Engineer: The target is a bacterial ferredoxin: MALVITSACIDVKDGACTKVCPVDCIYEGGRMFYIHPVECVECGLCETICPVDAIAYDDELTPEMLPFATINRDYFSDAVTRLGEPGGWSVETTTTLDHPTVSDWQANGQEKPQT

The starting minibinder is: SRRRRLRRRMQALLIEMLQTEEEMRAVAEMLRILLALIGNMAEARRRTDRVARAVGLEELMRRWVDLYEELEQ

Backbone model:
Amino acid sequence: MALVITSACIDVKDGACTKVCPVDCIYEGGRMFYIHPVECVECGLCETICPVDAIAYDDELTPEMLPFATINRDYFSDAVTRLGEPGGWSVETTTTLDHPTVSDWQANGQEKPQT
Amino acid sequence: SRRRRLRRRMQALLIEMLQTEEEMRAVAEMLRILLALIGNMAEARRRTDRVARAVGLEELMRRWVDLYEELEQ
């Protein structure tokens, strides 16, 4: 059971969630933040503070959000960052890496520029 | 739903408790105690009571832990 950061965070990265997380389980990637699902204590403060409503409980995800439960979890795996379970955010865990699905993400609410 | 209502009440209490960095650290300690002691609420309450007294949050933390136990039912 954890909270999950979803697509609305991509290229926004407001960061208020990192300031309220009492266990520092929110980690910075290139295009979004990611919540560590094992470290998360389900306090819900990050959901209350996110100005773009990018964060939800993992049992309250919409169909569009469901893939992000896997994306947040797999960000920490050997396939992406190899961070494992760092035990809380530190400057050494900040990176420009993203989950591949996020790296390839096109913002669905924005039209592609015509070039 | 009952679960969503409990979560909203618990969130509101946490916001009331988080006025300083010292209080944020105390809330973090409370949350870690509860996670470590799943299934042993008597010991969890003893340890969280000690945390609450150290920062003057006895009433708010007790109310939060009561809701936490209700949510786990």
């Amino acid at each position: 059971m954890a909270l999950v950061i979803t697509s609305a965070c991509i290229d926004v990265k407001d960061g208020a969630c990192t300031k309220v997380c009492p266990v520092d389980c929110i980690y910075e990637g290139g295009r979004m933040f990611y919540i560590h699902p094992v470290e998360c204590v389900e306090c819900g403060l990050c959901e209350t503070i996110c100005p773009v409503d990018a964060i939800a409980y993992d049992d309250e995800l919409t169909p569009e959000m469901l893939p992000f439960a896997t994306i947040n979890r797999d960000y920490f795996s050997d396939a992406v960052t190899r961070l494992g379970e760092p035990g809380g955010w530190s400057v050494e865990t900040t990176t420009t890496l993203d989950h591949p699905t996020v790296s390839d993400w096109q913002a669905n609410g924005q039209e592609k520029p015509q070039t | 739903s009952r679960r969503r209502r409990l979560r909203r009440r618990m969130q509101a209490l946490l916001i009331e408790m988080l006025q300083t960095e010292e209080e944020m650290r105390a809330v973090a300690e409370m949350l870690r105690i509860l996670l470590a002691l799943i299934g042993n609420m008597a010991e969890a309450r003893r340890r969280t009571d000690r945390v609450a007294r150290a920062v003057g949050l006895e009433e708010l933390m007790r109310r939060w832990v009561d809701l936490y136990e209700e949510l786990e039912q």

Analyst: All structures and binding changes discussed here are computed predictions, unconfirmed by measurement.

Engineer: The first trial is R3A/Q11I, in binder helix 1. Arg3 forms a salt bridge with target Asp59. Gln11 rests against target Gly44 and Thr48, and hydrogen-bonds to Glu47, Tyr57 and the Gly44 backbone. What does this pair do to binding?

Analyst: It greatly weakens predicted binding, and no reliable pose emerges. Neither new side chain can make those polar bonds, a likely cause, though their effects cannot be separated. The start remains the template, the best design so far.

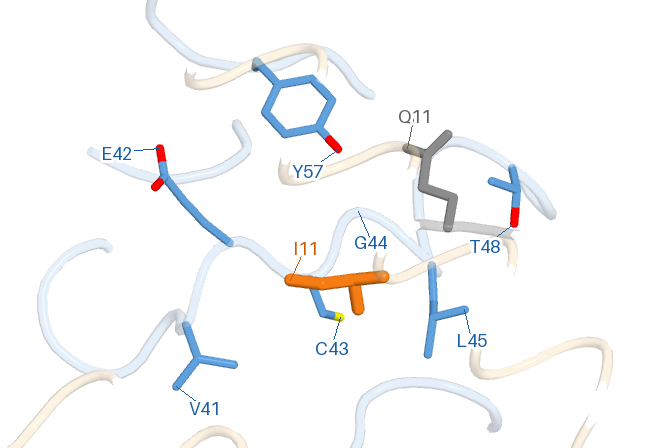
Q11I overlaid on the template's pose near target Gly44, Thr48 and Tyr57, with the old side chain gray, the new one orange and target residues blue. Only one of the repeated predictions is pictured each time, with dashes for its possible hydrogen bonds; the text follows the consensus of the predictions, so the two can differ.

Engineer: Binder Arg7, also in helix 1, pairs with target Glu42, Asp59 and Glu60 and leans on Tyr57. How would R7N/Q11F, replacing both it and the hydrogen-bonding Gln11, change engagement?

Analyst: It weakens predicted engagement. The variant cannot be placed with confidence, but losing both a positive charge and a hydrogen-bonding amide probably suits this acidic patch poorly.

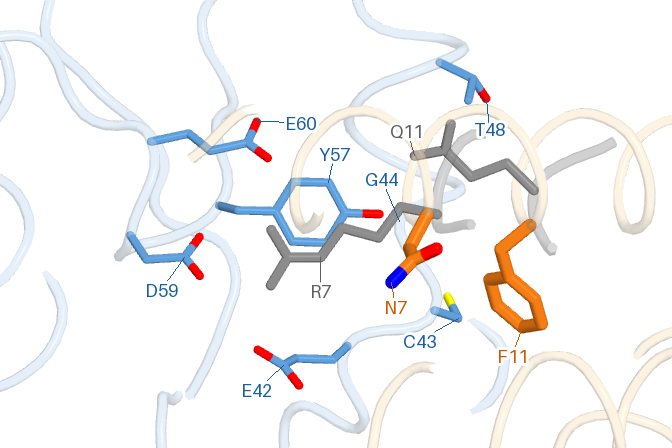
R7N/Q11F overlaid on the template's pose near target Glu42, Gly44, Tyr57, Asp59 and Glu60.

Engineer: Binder Leu14 in helix 1 touches target Cys43 and Leu45, while binder Arg32 in helix 2 touches target Val23. Does L14I/R32K still hold on as well?

Analyst: No, it is expected to hold less well. There is no dependable pose to explain why. Both mutations preserve chemical character, so branching or reach may matter.

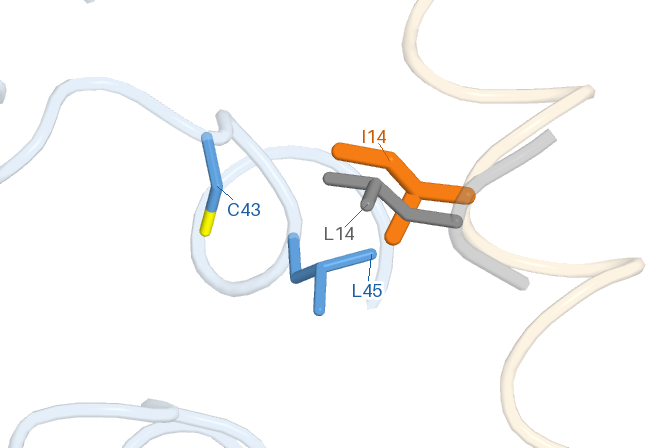
L14I beside target Cys43 and Leu45.

Engineer: L14R/I15Y replaces that same nonpolar leucine and its neighbour Ile15, which only grazes target Thr48. Should it be considered a gain-of-binding variant?

Analyst: No, it is predicted to lose binding. Binder Arg14 pairs with target Glu47, lies against Gly44 and Leu45, and hydrogen-bonds to Thr48, Tyr57 and the Cys43 backbone. Binder Tyr15 bonds to target Glu47 and touches Thr48, which binder Gln11 leaves. The added contacts do not explain the loss; perhaps burying polar groups costs more than they repay.

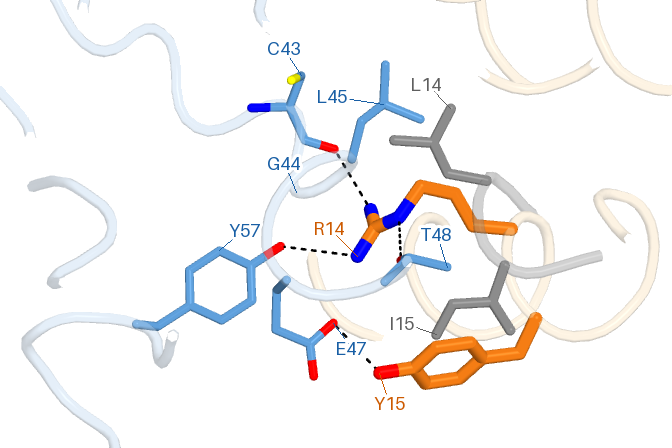
L14R/I15Y near target Cys43, Leu45, Glu47, Thr48 and Tyr57, with the old binder overlaid on the new pose.

Engineer: Binder Leu35 in helix 2 sits against target Val41. If we make L35K, do we lose affinity?

Analyst: No, predicted affinity rises greatly, and this becomes the template. Lys35 hydrogen-bonds to the backbone of target Val38 and Cys40. Its flexible chain ends in an ammonium group that can donate bonds to carbonyl oxygens, which leucine cannot do. That probably explains the gain.

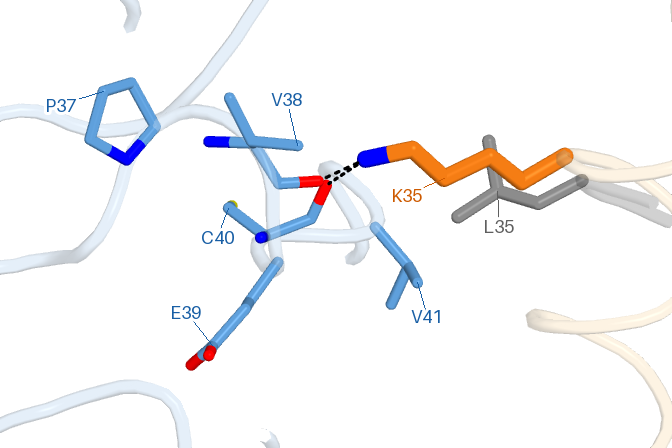
L35K beside the target loop from Pro37 to Val41.

Engineer: R7E/L14R changes the binder arginine facing target Asp59 and Glu60, and the leucine on target Cys43 and Leu45. Does binding go up, go down or stay flat?

Analyst: Down, and steeply, in the prediction. No trustworthy pose results. Binder Glu7 would plausibly repel the target's acids, while Arg14 puts charge into a nonpolar contact.

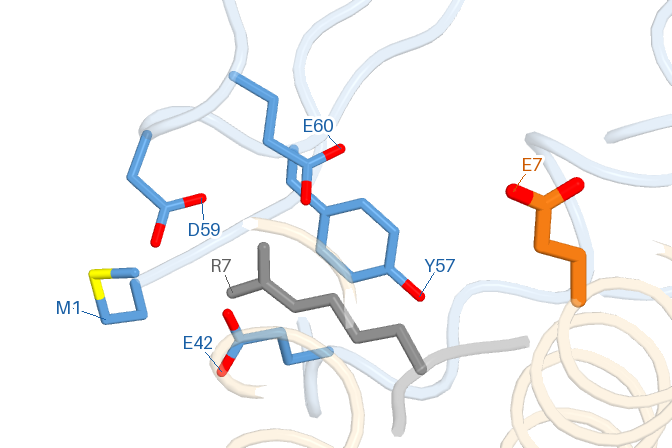
R7E overlaid on the template's pose near target Glu42, Tyr57, Asp59 and Glu60.

Engineer: In the binder's loops, Leu18 touches target Leu45, and Ile38 has no lasting target contact. What does L18M/I38R do to binding?

Analyst: It strengthens predicted binding, and both mutations join the template. Binder Met18 keeps the contact with target Leu45, which binder Ile15 now shares, while Arg38 just brushes target Glu42. Flexible methionine may fit better, or the added positive charge may suit the acidic surface. The trial does not separate the two.

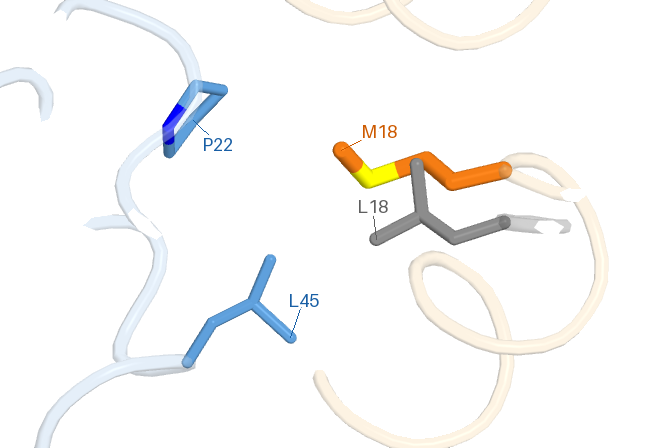
L18M beside target Pro22 and Leu45.

Engineer: In helix 1, binder Arg3 pairs with target Asp59, and binder Arg4 with target Glu47 and Glu60. How would R3Y/R4T change engagement?

Analyst: Modelled engagement weakens. Tyr3 hardly reaches target Asp59, and Thr4 only skims target Glu60. Neutral side chains cannot keep the salt bridges, which is the likely cost.

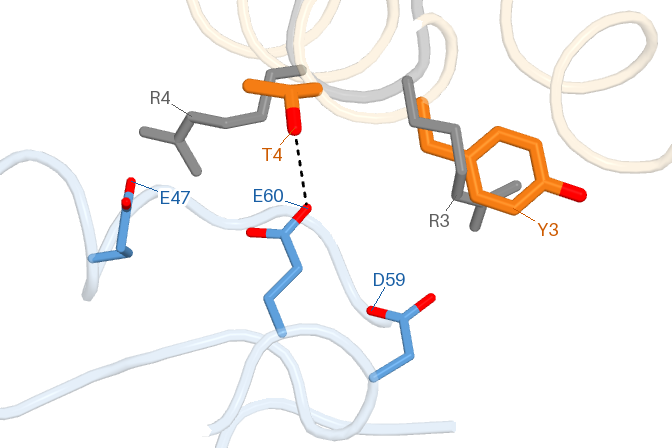
R3Y/R4T beside target Glu47, Asp59 and Glu60.

Engineer: In this template, binder Arg7 lies against target Tyr57 and pairs with Asp59 and Glu60. Does the R7W variant hold on as well as before?

Analyst: No, its predicted hold is far weaker. Trp7 touches target Cys43 and hydrogen-bonds to Tyr57, but the salt bridges vanish. Binder Arg3 also loses target Asp59, and binder Gln11 changes partners, giving up target Glu47. This single mutation suggests that aromatic bulk cannot replace the charge, and that Arg7 helps position its neighbours.

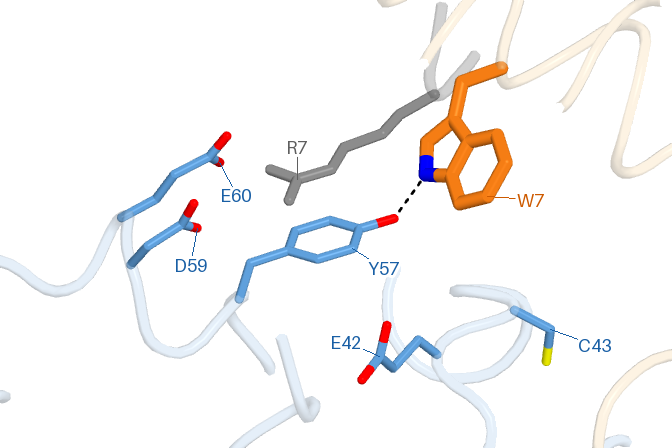
R7W beside target Cys43, Tyr57, Asp59 and Glu60.

Engineer: Binder Ala28 in helix 2 rests on target Pro22, and binder Arg38 lightly touches target Glu42. Does A28L/R38K count as a gain-of-binding variant?

Analyst: No, it shows a large computed loss. Leu28 spreads across target Pro22 and Val23, binder Arg32 loses its Val23 contact, and Lys38 only grazes target Met1. The larger leucine may crowd out Arg32, although the lysine could also contribute.

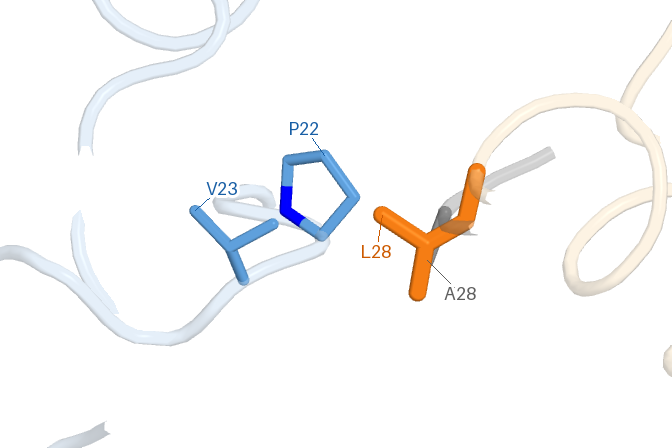
A28L beside target Pro22 and Val23.

Engineer: Binder Met18 and Ala28 cover target Leu45 and Pro22, respectively. If we make M18R/A28R, do we lose affinity?

Analyst: Yes, predicted affinity falls sharply. The arginines keep those partners, and Arg28 adds a salt bridge to target Asp24, but binder Ile15 comes away from target Leu45. Long, charged side chains seem poorly suited to one or both of these nonpolar spots.

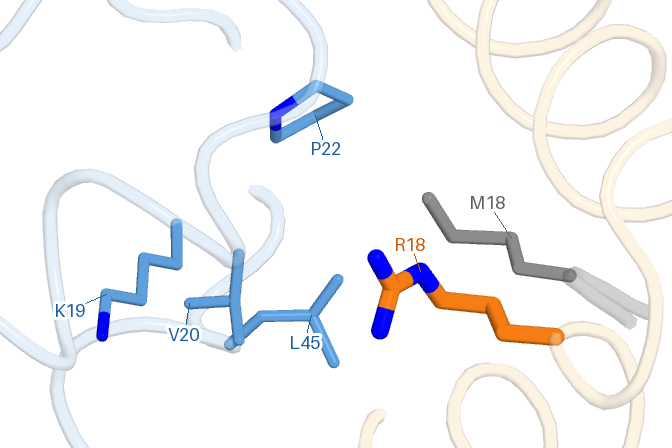
M18R beside target Lys19, Val20, Pro22 and Leu45.

Engineer: R7M/L31I replaces the binder's salt-bridging Arg7 and also Leu31, which reaches from helix 2 to target Pro22, Val41 and Cys43. Is binding up, down or flat?

Analyst: Far down, by prediction, with the binder's placement uncertain. Methionine offers length without charge, and isoleucine branches nearer the backbone than leucine. Either difference could be responsible.

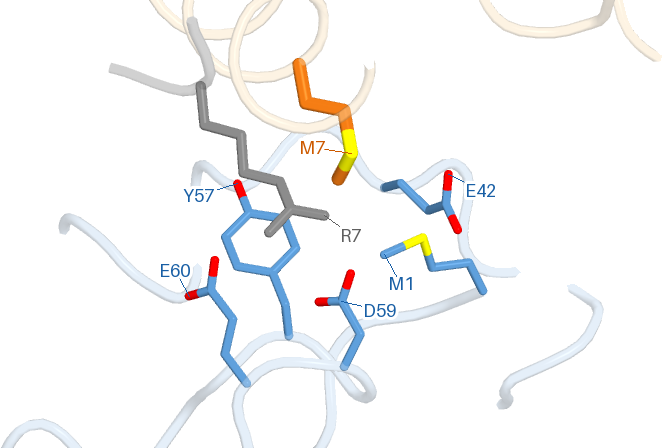
R7M beside target Glu42, Tyr57, Asp59 and Glu60.

Engineer: R7M/Q11Y replaces that arginine along with binder Gln11, which bonds to target Gly44, Glu47 and Tyr57. What does it do to binding?

Analyst: It weakens computed binding. Met7 still touches target Tyr57 but forms no salt bridges. Tyr11 lies over target Gly44, Leu45 and Thr48, keeping only the hydrogen bond to Tyr57, and binder Leu14 loses target Cys43. Packing apparently does not make up for the missing polar bonds.

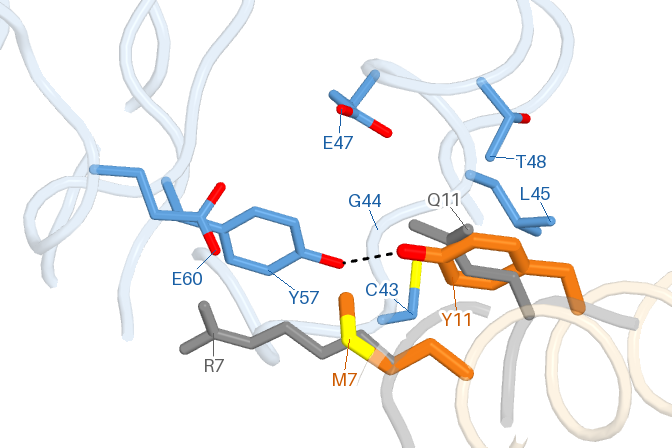
R7M/Q11Y beside target Gly44, Leu45, Glu47, Thr48, Tyr57 and Glu60.

Engineer: Binder Arg4 pairs with target Glu47 and Glu60, and binder Arg32 leans on target Val23. How would R4P/R32A change engagement?

Analyst: It is predicted to weaken engagement greatly. Pro4 scarcely meets target Glu60, and Ala32 makes no consistent contact. Beyond those lost interactions, proline may disturb helix 1 because it lacks a backbone amide hydrogen.

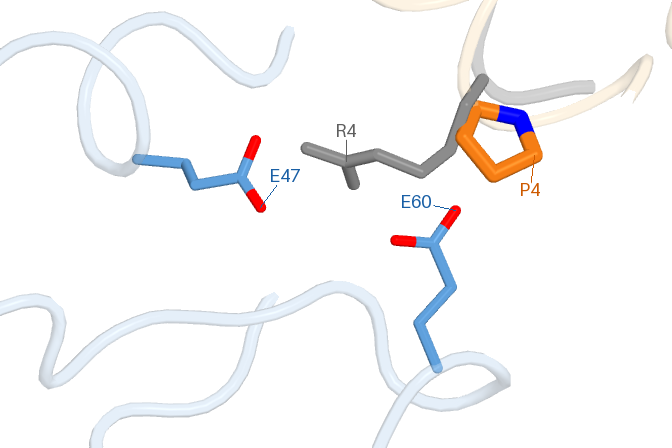
R4P beside target Glu47 and Glu60.

Engineer: R7I/R32W replaces the binder arginine at target Tyr57, Asp59 and Glu60, and the one at target Val23. Does this variant hold on as well?

Analyst: No, the modelled hold is much weaker. Ile7 retains only target Tyr57. Trp32 covers target Val23, Glu39 and Val41, while binder Leu31 loses target Cys43. Missing charge at position 7 would fit the earlier trials, though the tryptophan may add its own cost.

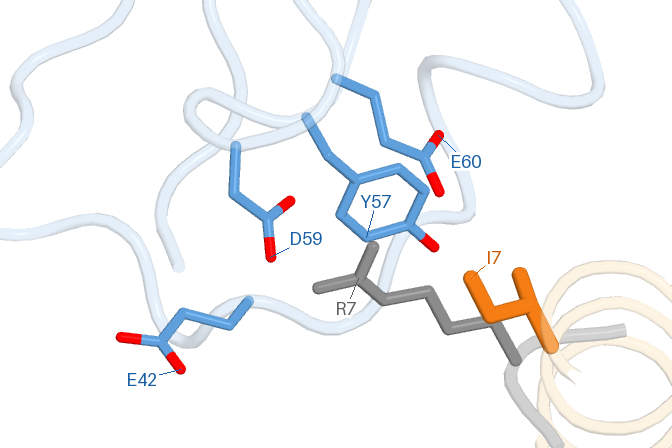
R7I beside target Glu42, Tyr57, Asp59 and Glu60.

Engineer: Binder Lys35 touches target Val41 and bonds to the backbone of Val38 and Cys40. Should R4N/K35Y, which also replaces the salt-bridging Arg4, be considered a gain of binding?

Analyst: No, a large loss is expected. Tyr35 keeps target Val41 and the Val38 bond but drops Cys40. Asn4 hardly touches target Glu60, and binder Ile15 leaves target Leu45. A hydroxyl probably serves this loop less well than an ammonium group, but both mutations remove positive charge and either could matter.

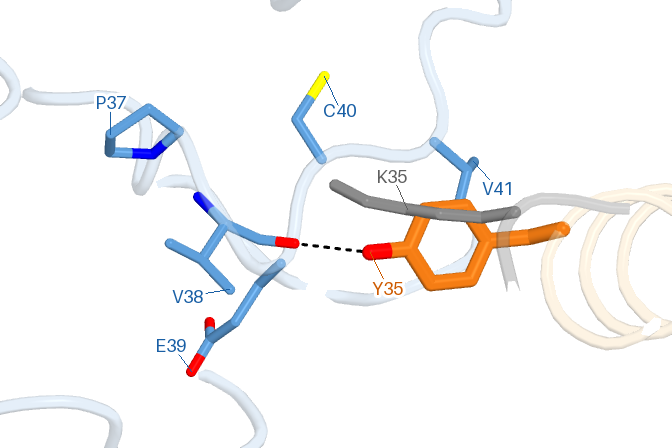
K35Y beside the target loop from Pro37 to Val41.

Engineer: Binder Trp64 and Glu72, in helix 4, have no persistent contact with the target. If we make W64Y/E72Q, do we lose affinity?

Analyst: No, we gain predicted affinity, and the template takes both mutations. Tyr64 only brushes target Cys43, and Gln72 has no regular partner, so contacts do not explain the gain. Removing a negative charge might help against an acidic target, but neither mutation is tested alone.

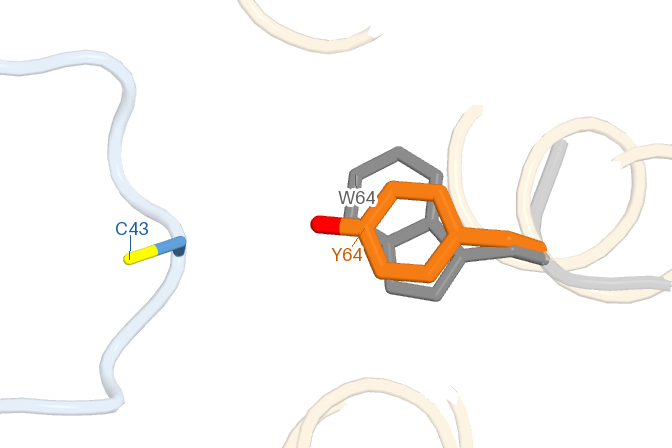
W64Y beside target Cys43.

Engineer: R4N/A28L changes the binder arginine paired with target Glu47 and Glu60, and the alanine on target Pro22. Up, down or flat?

Analyst: Down, by a wide predicted margin. Asn4 only skims target Glu60. Leu28 stays on target Pro22, but binder Ile15 and Arg32 lose target Leu45 and Val23, respectively. Lost salt bridges and crowding are both plausible causes, and Arg32 loses that same contact in the other trial containing A28L.

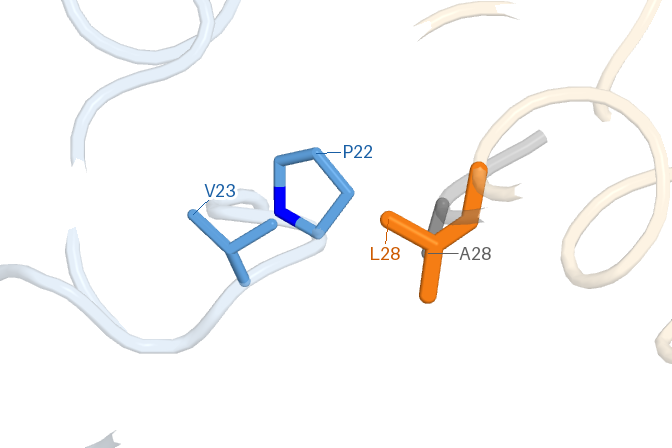
A28L next to target Pro22 and Val23.

Engineer: Which design is best overall?

Analyst: The one carrying L18M/L35K/I38R/W64Y/E72Q. It is predicted to bind far better than the start, with a confidently modelled interface. Its sequence is: SRRRRLRRRMQALLIEMMQTEEEMRAVAEMLRILKALRGNMAEARRRTDRVARAVGLEELMRRYVDLYEELQQ

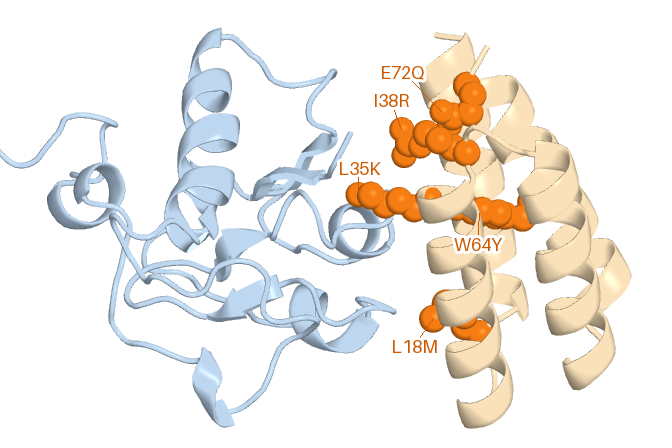
The whole final complex, with the target pale blue, the binder pale orange and side chains that differ from the start as orange spheres.

Engineer: What does this target want from a binder?

Analyst: The predictions favor positive charge facing its acids. Binder Arg3, Arg4 and Arg7 together engage target Glu47, Asp59 and Glu60, and in the final model binder Arg38 pairs with target Glu42. They also favor well-placed hydrogen bonds: binder Gln11 to target Gly44, Glu47 and Tyr57, and binder Lys35 to the backbone of target Pro37, Val38 and Cys40. The evidence is clearest for positions 7 and 35, each changed alone.

Between these polar sites, the models prefer nonpolar side chains of fitting size. Binder Leu14, Ile15 and Met18 gather on target Leu45, binder Leu31 covers target Pro22, Val41 and Cys43, and a small Ala28 appears to leave room for binder Arg32 on target Val23.

The predictions argue against removing the interface arginines of helix 1 and, on the evidence of paired mutations, against nonpolar or aromatic residues at binder position 11, arginine at 14 or 18, and bulk at 28. Extra contacts alone are a poor guide, since several variants add them and still lose predicted binding.